The target is a PTS sugar transporter from Actinomycetes, possibly just one domain of it.

Target sequence: MSTADAIISGLGGAANIVEIEACITRLRTEVKDGSLVDEAALKAAGAHGVLRSGSVVQVVVGPVADTLAEDIEDLL

Starting binder sequence: SNYGVDFEEILRILDAGAPKRSLKDAAESVAEYLYFVYGIKSDELILKIAREILRRFLERQGLLSEEKVDELVETVEKMLEYIKAQQ

Predicted structure:
């Protein structure tokens, strides 16, 4: 399982992801159902931190954010 | 550096984001990086380091003013409050 696959799973699966983009060191995501987001899984996938506000989930991944967002989008 | 933080690493990351991201996004990213990646939990220390990094970042962008530095440090402070409220 790639890092991108693991992050998609931690966000509740591809069907739960409305939008994702890289912003400097973080992935800014919008999900359909925040209760499906698994912070422990995201941290196990390499996230340094997870910040949540309603349906918006920010995943702090560091300088690989741009590359990771591209990999994730290729899998969606 | 004196704090165990690689300022040039962070400045390179901010410079790469600058064409497409706001100064507010940059300040938030500094807060997140110091807190989550470097593991620094002291508000006082984070604000001190962030002020120096953001001053240098603004200088590299040709935007340096103390008013802008103060505004971005305030953003860092608010971001730290947000981060810690969720911990």
């Amino acid at each position: 399982m790639s890092t991108a696959d693991a992050i998609i799973s931690g966000l509740g699966g591809a069907a739960n992801i409305v939008e994702i983009e890289a912003c400097i060191t973080r992935l800014r995501t919008e999900v359909k159902d925040g209760s499906l987001v698994d912070e422990a899984a995201l941290k196990a996938a390499g996230a340094h931190g997870v910040l949540r506000s309603g349906s918006v989930v920010q995943v702090v991944v560091g300088p690989v954010a741009d590359t990771l967002a591209e990999d994730i989008e290729d899998l969606l | 550096s004196n704090y165990g933080v690689d300022f040039e690493e962070i400045l390179r990351i901010l410079d790469a984001g600058a064409p497409k991201r706001s100064l507010k996004d940059a300040a938030e990213s500094v807060a997140e990086y110091l807190y989550f990646v470097y593991g620094i939990k002291s508000d006082e220390l984070i604000l001190k380091i962030a002020r120096e990094i953001l001053r240098r970042f603004l200088e590299r962008q040709g935007l340096l003013s103390e008013e802008k530095v103060d505004e971005l440090v305030e953003t860092v402070e608010k971001m730290l409050e947000y981060i810690k409220a969720q911990q």

None of these binders has been made or tested, so every structure and binding effect is a computed prediction.

## Round 1: E28Y+F36L+Y82A

With E28Y+F36L+Y82A installed, the binder is predicted to be far inferior to the starting design, which remains the template, the best design so far. In the template, Glu28 on helix 2 forms a salt bridge with target Arg26. Phe36, on the same helix, covers target His48, Gly49, Leu51 and Val60, while Tyr82 on helix 4 rests on target Leu51 and hydrogen-bonds to the Arg52 backbone. The variant gives up a charge and two rings at these sites and cannot be placed reliably on the target, so no single substitution can be blamed.

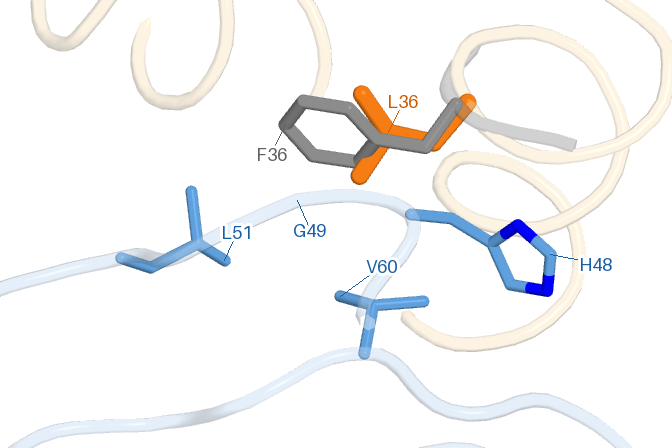
F36L beside target His48, Gly49, Leu51 and Val60, with the old side chain gray, the new one orange and target residues blue. Only one of the repeated predictions is pictured each time, with dashes for its possible hydrogen bonds; only those that persist from model to model count as bonds in the text.

## Round 2: S29N

The predicted affinity conferred by S29N exceeds that of the template. Ser29, on helix 2, only leans against target Ile24. Asn29 keeps that contact and adds hydrogen bonds to the target's Cys23 backbone and to both the backbone and side chain of Thr25. An amide can donate and accept hydrogen bonds, which probably suits the exposed polar groups around this loop. The variant becomes the template.

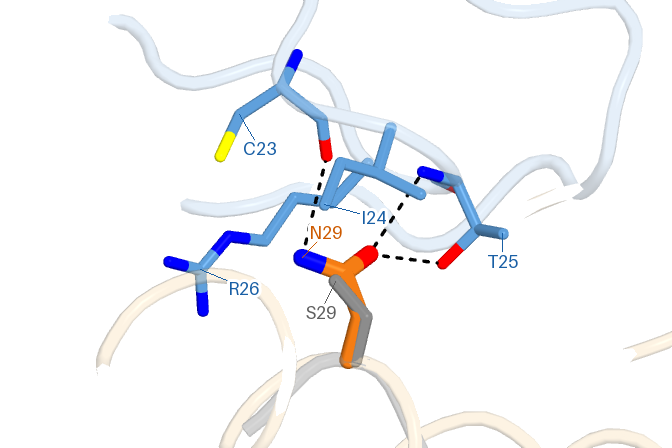
S29N beside target Cys23, Ile24, Thr25 and Arg26.

## Round 3: G17D+Y33K+F36L

The G17D+Y33K+F36L variant is expected to lose much of its affinity. Binder position 17, on helix 1, only grazes the target as either residue. On helix 2, Tyr33 lies against target Thr25, which Lys33 scarcely reaches, and Leu36 meets target His48 and Gly62 but abandons Gly49, Leu51 and Val60. The binder shifts as a whole, perhaps because two rings that seated it are gone.

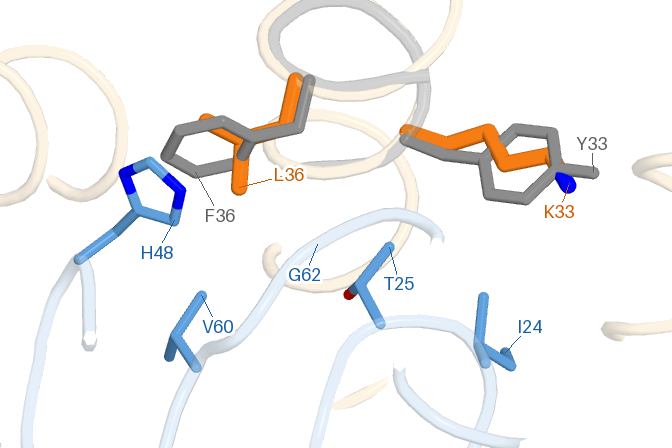
F36L and Y33K near target Ile24, Thr25, His48, Val60 and Gly62, with the old binder laid onto the new pose.

## Round 4: E28S+V37P+M79L

Given E28S+V37P+M79L, the model expects greatly diminished binding. No trustworthy arrangement of the complex emerges. Serine cannot keep binder Glu28's salt bridge, and proline may distort helix 2 where Val37 touches target His48. Met79, on helix 4, had only marginal contact with the target. The three effects cannot be separated.

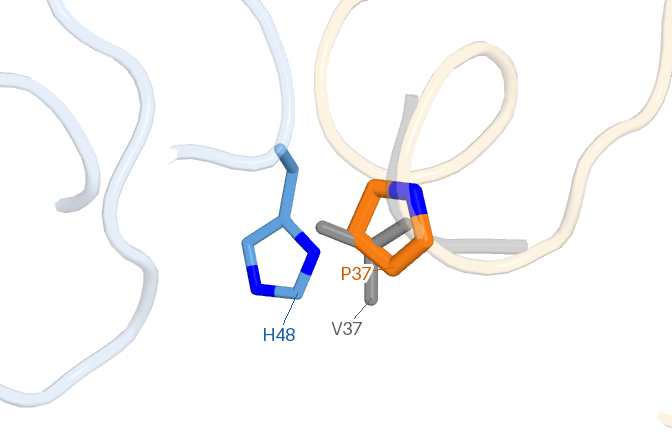
V37P beside target His48, with the variant laid onto the template's pose.

## Round 5: Y33F

With Y33F installed, the binder is predicted to be much inferior. Binder Phe33 still meets target Thr25 and also reaches Pro63, while binder Glu28 stops packing against target Arg26. These small changes do not explain so large a loss. The tyrosine hydroxyl seems to matter, although it has no identified hydrogen bond to the target.

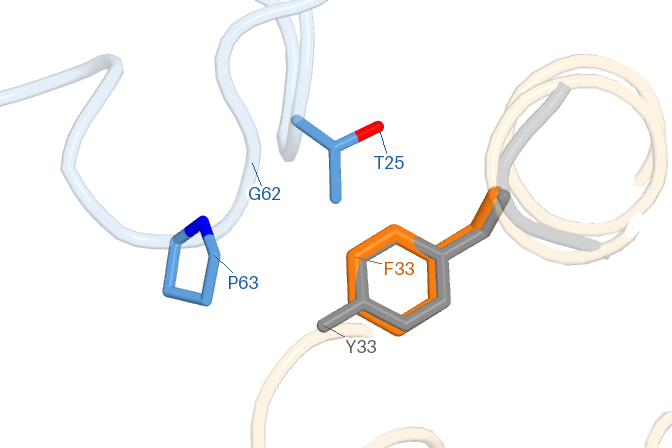
Y33F beside target Thr25, Gly62 and Pro63.

## Round 6: R21H

The predicted affinity conferred by R21H far exceeds that of the template. Arg21, in a binder loop, forms a salt bridge with target Glu21, hydrogen-bonds to the Ala22 backbone and lies against Cys23 and Ile24. His21 keeps only the last two contacts, so lost polar bonds need not be costly. In the starting design the arginine sits near target Arg28, and a compact, mostly neutral ring may relieve that repulsion. R21H joins the template.

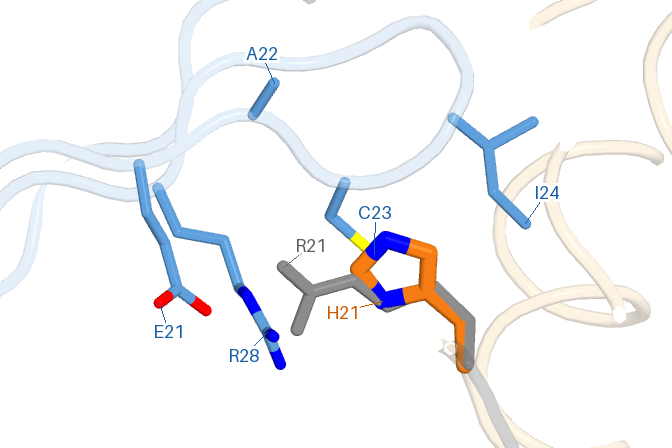
R21H among target Glu21, Ala22, Cys23, Ile24 and Arg28.

## Round 7: I13M+A26S+Q86N

The I13M+A26S+Q86N variant is expected to gain affinity. On helix 1, Ile13 touches target Pro63, whereas the longer, flexible Met13 spans both Pro63 and Thr25, and neighboring Leu14 now settles on target Ile24. Binder Ser26 skims Ile24 as alanine did. On helix 4, Asn86 preserves glutamine's contacts with target Leu51 and the Arg52 backbone, though binder Tyr82 loses its own bond to that backbone. Broader nonpolar contact may explain the gain, but no substitution is isolated. All three enter the template.

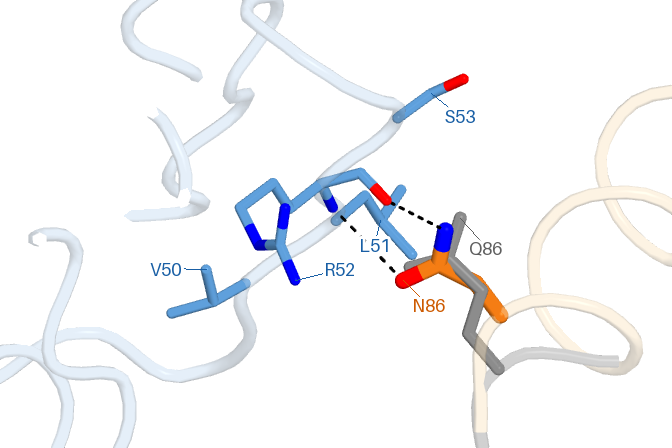
Q86N beside target Val50, Leu51, Arg52 and Ser53.

## Round 8: N29W

Given N29W, the model expects sharply diminished binding. Binder Asn29 fits against target Ile24 and Arg26 while bonding to Cys23 and Thr25. With tryptophan there, the binder finds no dependable position, probably because the bulky ring neither fits nor reproduces those bonds.

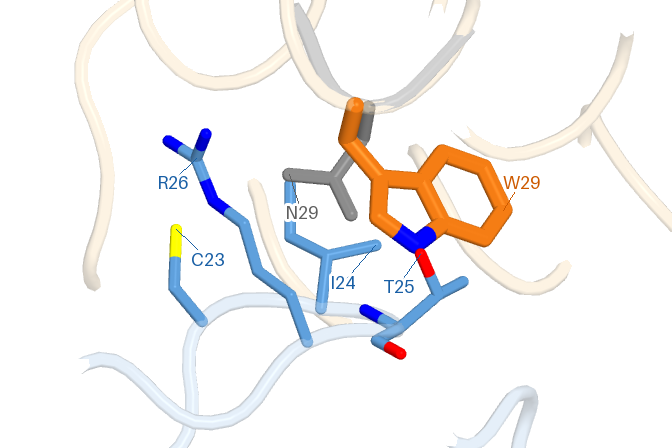
N29W beside target Cys23, Ile24, Thr25 and Arg26, with the variant laid onto the template's pose.

## Round 9: E28R

With E28R installed, the binder is predicted to be far inferior. The salt bridge from binder position 28 to target Arg26 disappears, and the new arginine hardly meets that residue. Binder Glu32 now packs against Arg26 and leaves target Leu51 and Val60. Replacing attraction with like-charge repulsion is the likely cause.

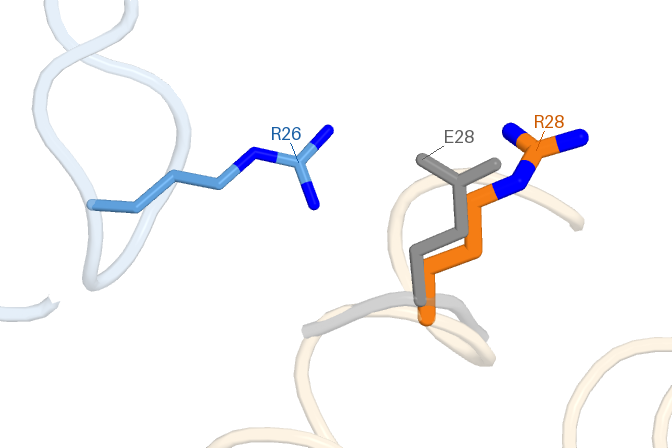
E28R beside target Arg26.

## Round 10: S26A+N29S+E81K

The predicted affinity conferred by S26A+N29S+E81K trails that of the template. Binder position 26 remains peripheral, and position 81 on helix 4 has no consistent target contact either way. Ser29 retains only its contact with target Ile24, giving up the hydrogen bonds to Cys23 and Thr25. This mirrors round 2 and makes N29S the likeliest cause.

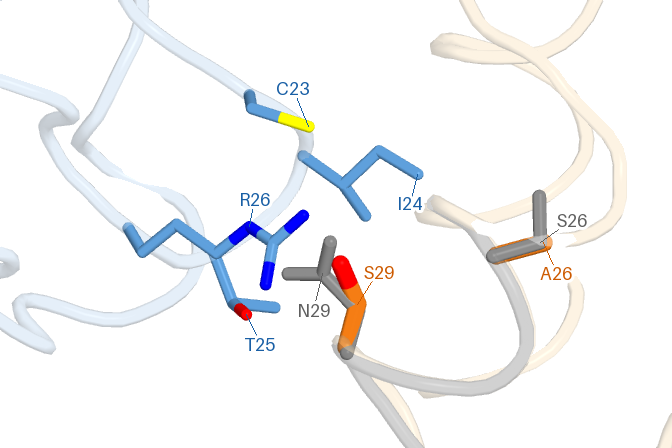
N29S and S26A near target Cys23, Ile24, Thr25 and Arg26.

## Round 11: E28Q+N29G+E32R

The E28Q+N29G+E32R variant is expected to lose a great deal of affinity. Binder Glu28 and Glu32, a helical turn apart, both pair with target Arg26. One becomes neutral and the other positive, while glycine removes the amide between them. The complex cannot be modelled with confidence, plausibly because so much of its polar core is lost at once.

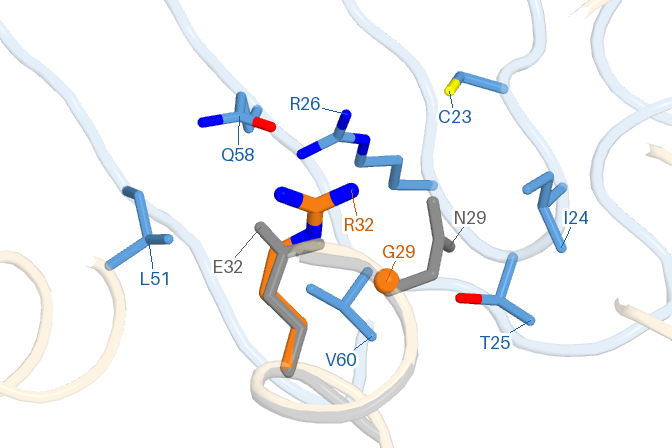
E32R and N29G near target Cys23, Ile24, Thr25, Arg26, Leu51, Gln58 and Val60, with the variant laid onto the template's pose.

## Round 12: N29E

Given N29E, the model expects strongly diminished binding. Binder Glu29 still hydrogen-bonds to target Thr25 and even adds a salt bridge to Arg26, but it loses the bond to the Cys23 backbone. Binder Leu14 and His21 also come off target Ile24, and Glu32 leaves Leu51. The longer side chain may be disturbing the surrounding fit.

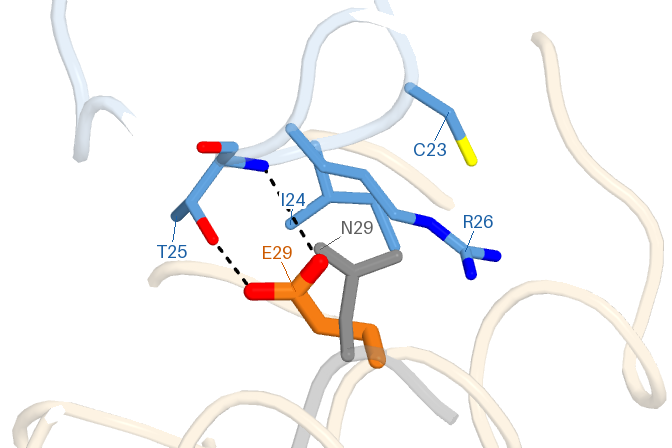
N29E beside target Cys23, Ile24, Thr25 and Arg26.

## Round 13: E28P

With E28P installed, the binder is predicted to be greatly inferior. Binder Pro28 can only brush target Arg26, so its salt bridge goes. Binder Asp25 also loses its Arg26 bridge and its Cys23 contact, and Leu14 leaves target Ile24. Proline lacks a backbone NH and may strain helix 2, which would account for the wider disruption.

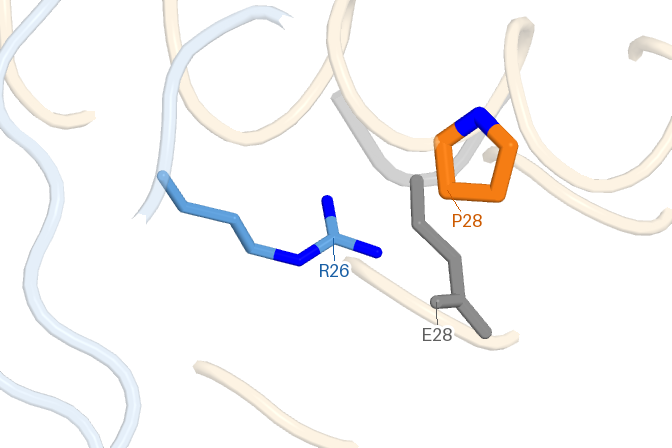
E28P beside target Arg26.

## Round 14: N29Q

The predicted affinity conferred by N29Q falls far short of the template's. Glutamine carries the same amide one carbon farther out, yet binder Gln29 makes none of asparagine's hydrogen bonds and only rests on target Ile24. As with glutamate, binder Leu14 and His21 lose Ile24. Length appears to matter here as much as chemistry.

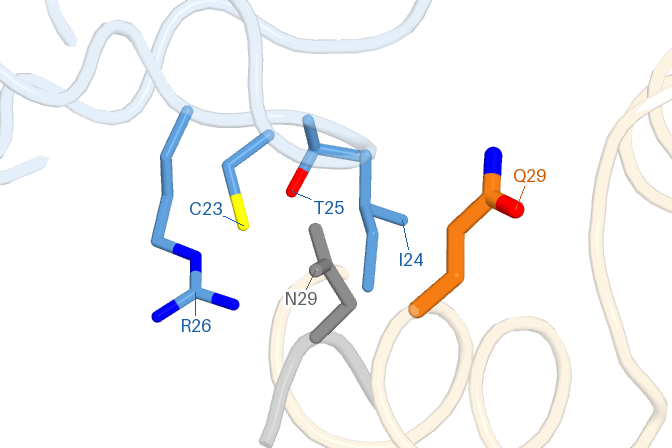
N29Q beside target Cys23, Ile24, Thr25 and Arg26.

## Round 15: E28F

The E28F variant is expected to lose substantial affinity. Binder Phe28 lies against target Arg26, but the salt bridge is gone. Rings can interact favorably with arginine, yet this result, together with E28R and E28P, suggests that the site needs the negative charge.

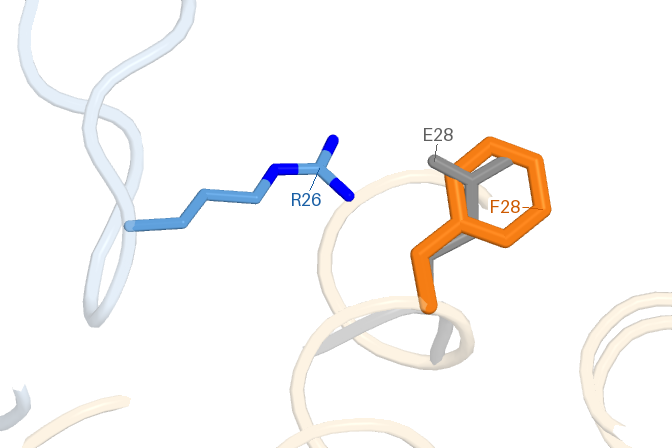
E28F beside target Arg26.

## Round 16: L14V+E28H+F36Y

Given L14V+E28H+F36Y, the model expects much diminished binding. The shorter binder Val14 nearly loses touch with target Ile24, and His28 forms no salt bridge with target Arg26. Binder Tyr36 keeps all of phenylalanine's partners. The first two substitutions are therefore the stronger suspects, though F36Y is not cleared.

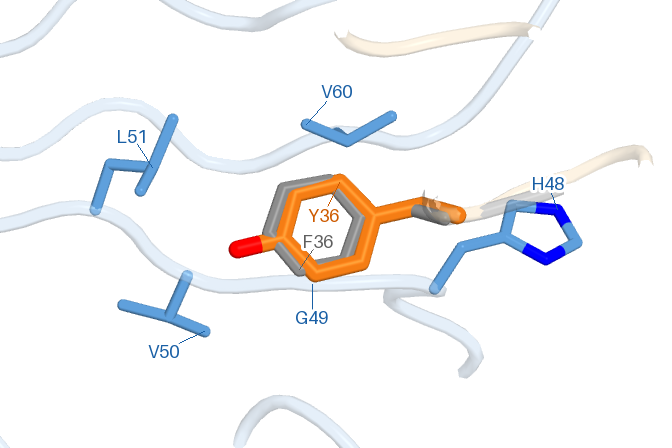
F36Y beside target His48, Gly49, Val50, Leu51 and Val60.

## What the target wants

The best design is the round 7 template, carrying I13M+R21H+A26S+S29N+Q86N. Its interface is modelled with confidence, and it is predicted to bind far better than the starting design.

Final binder sequence: SNYGVDFEEILRMLDAGAPKHSLKDSAENVAEYLYFVYGIKSDELILKIAREILRRFLERQGLLSEEKVDELVETVEKMLEYIKANQ

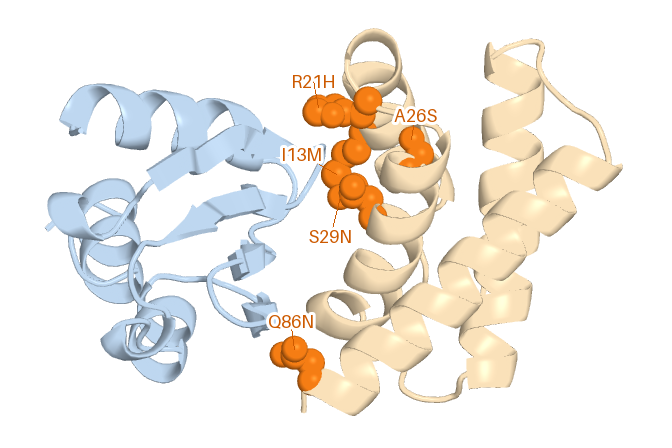
The final complex, with the target pale blue, the binder pale orange and side chains that differ from the start shown as orange spheres.

The predictions favor an interface centered on binder helix 2. Acidic side chains at binder positions 25, 28 and 32 surround target Arg26, with the firmest evidence for Glu28. Position 29 favors asparagine, whose short amide bonds to target Cys23 and Thr25. Histidine is preferred over arginine at binder position 21, and tyrosine over phenylalanine at 33.

Around this core, the favored design has nonpolar contacts. Binder Met13 and Leu14 cover target Ile24, Thr25 and Pro63, while Phe36 and Val37 meet the strand patch around target His48. Binder Tyr82, Ile83 and Asn86 gather on target Leu51. None of these positions was varied alone, so their preferences are less certain.

The predictions argue against removing or reversing the negative charge facing target Arg26, putting proline into binder helix 2, or lengthening the side chain at binder position 29, even to gain a salt bridge.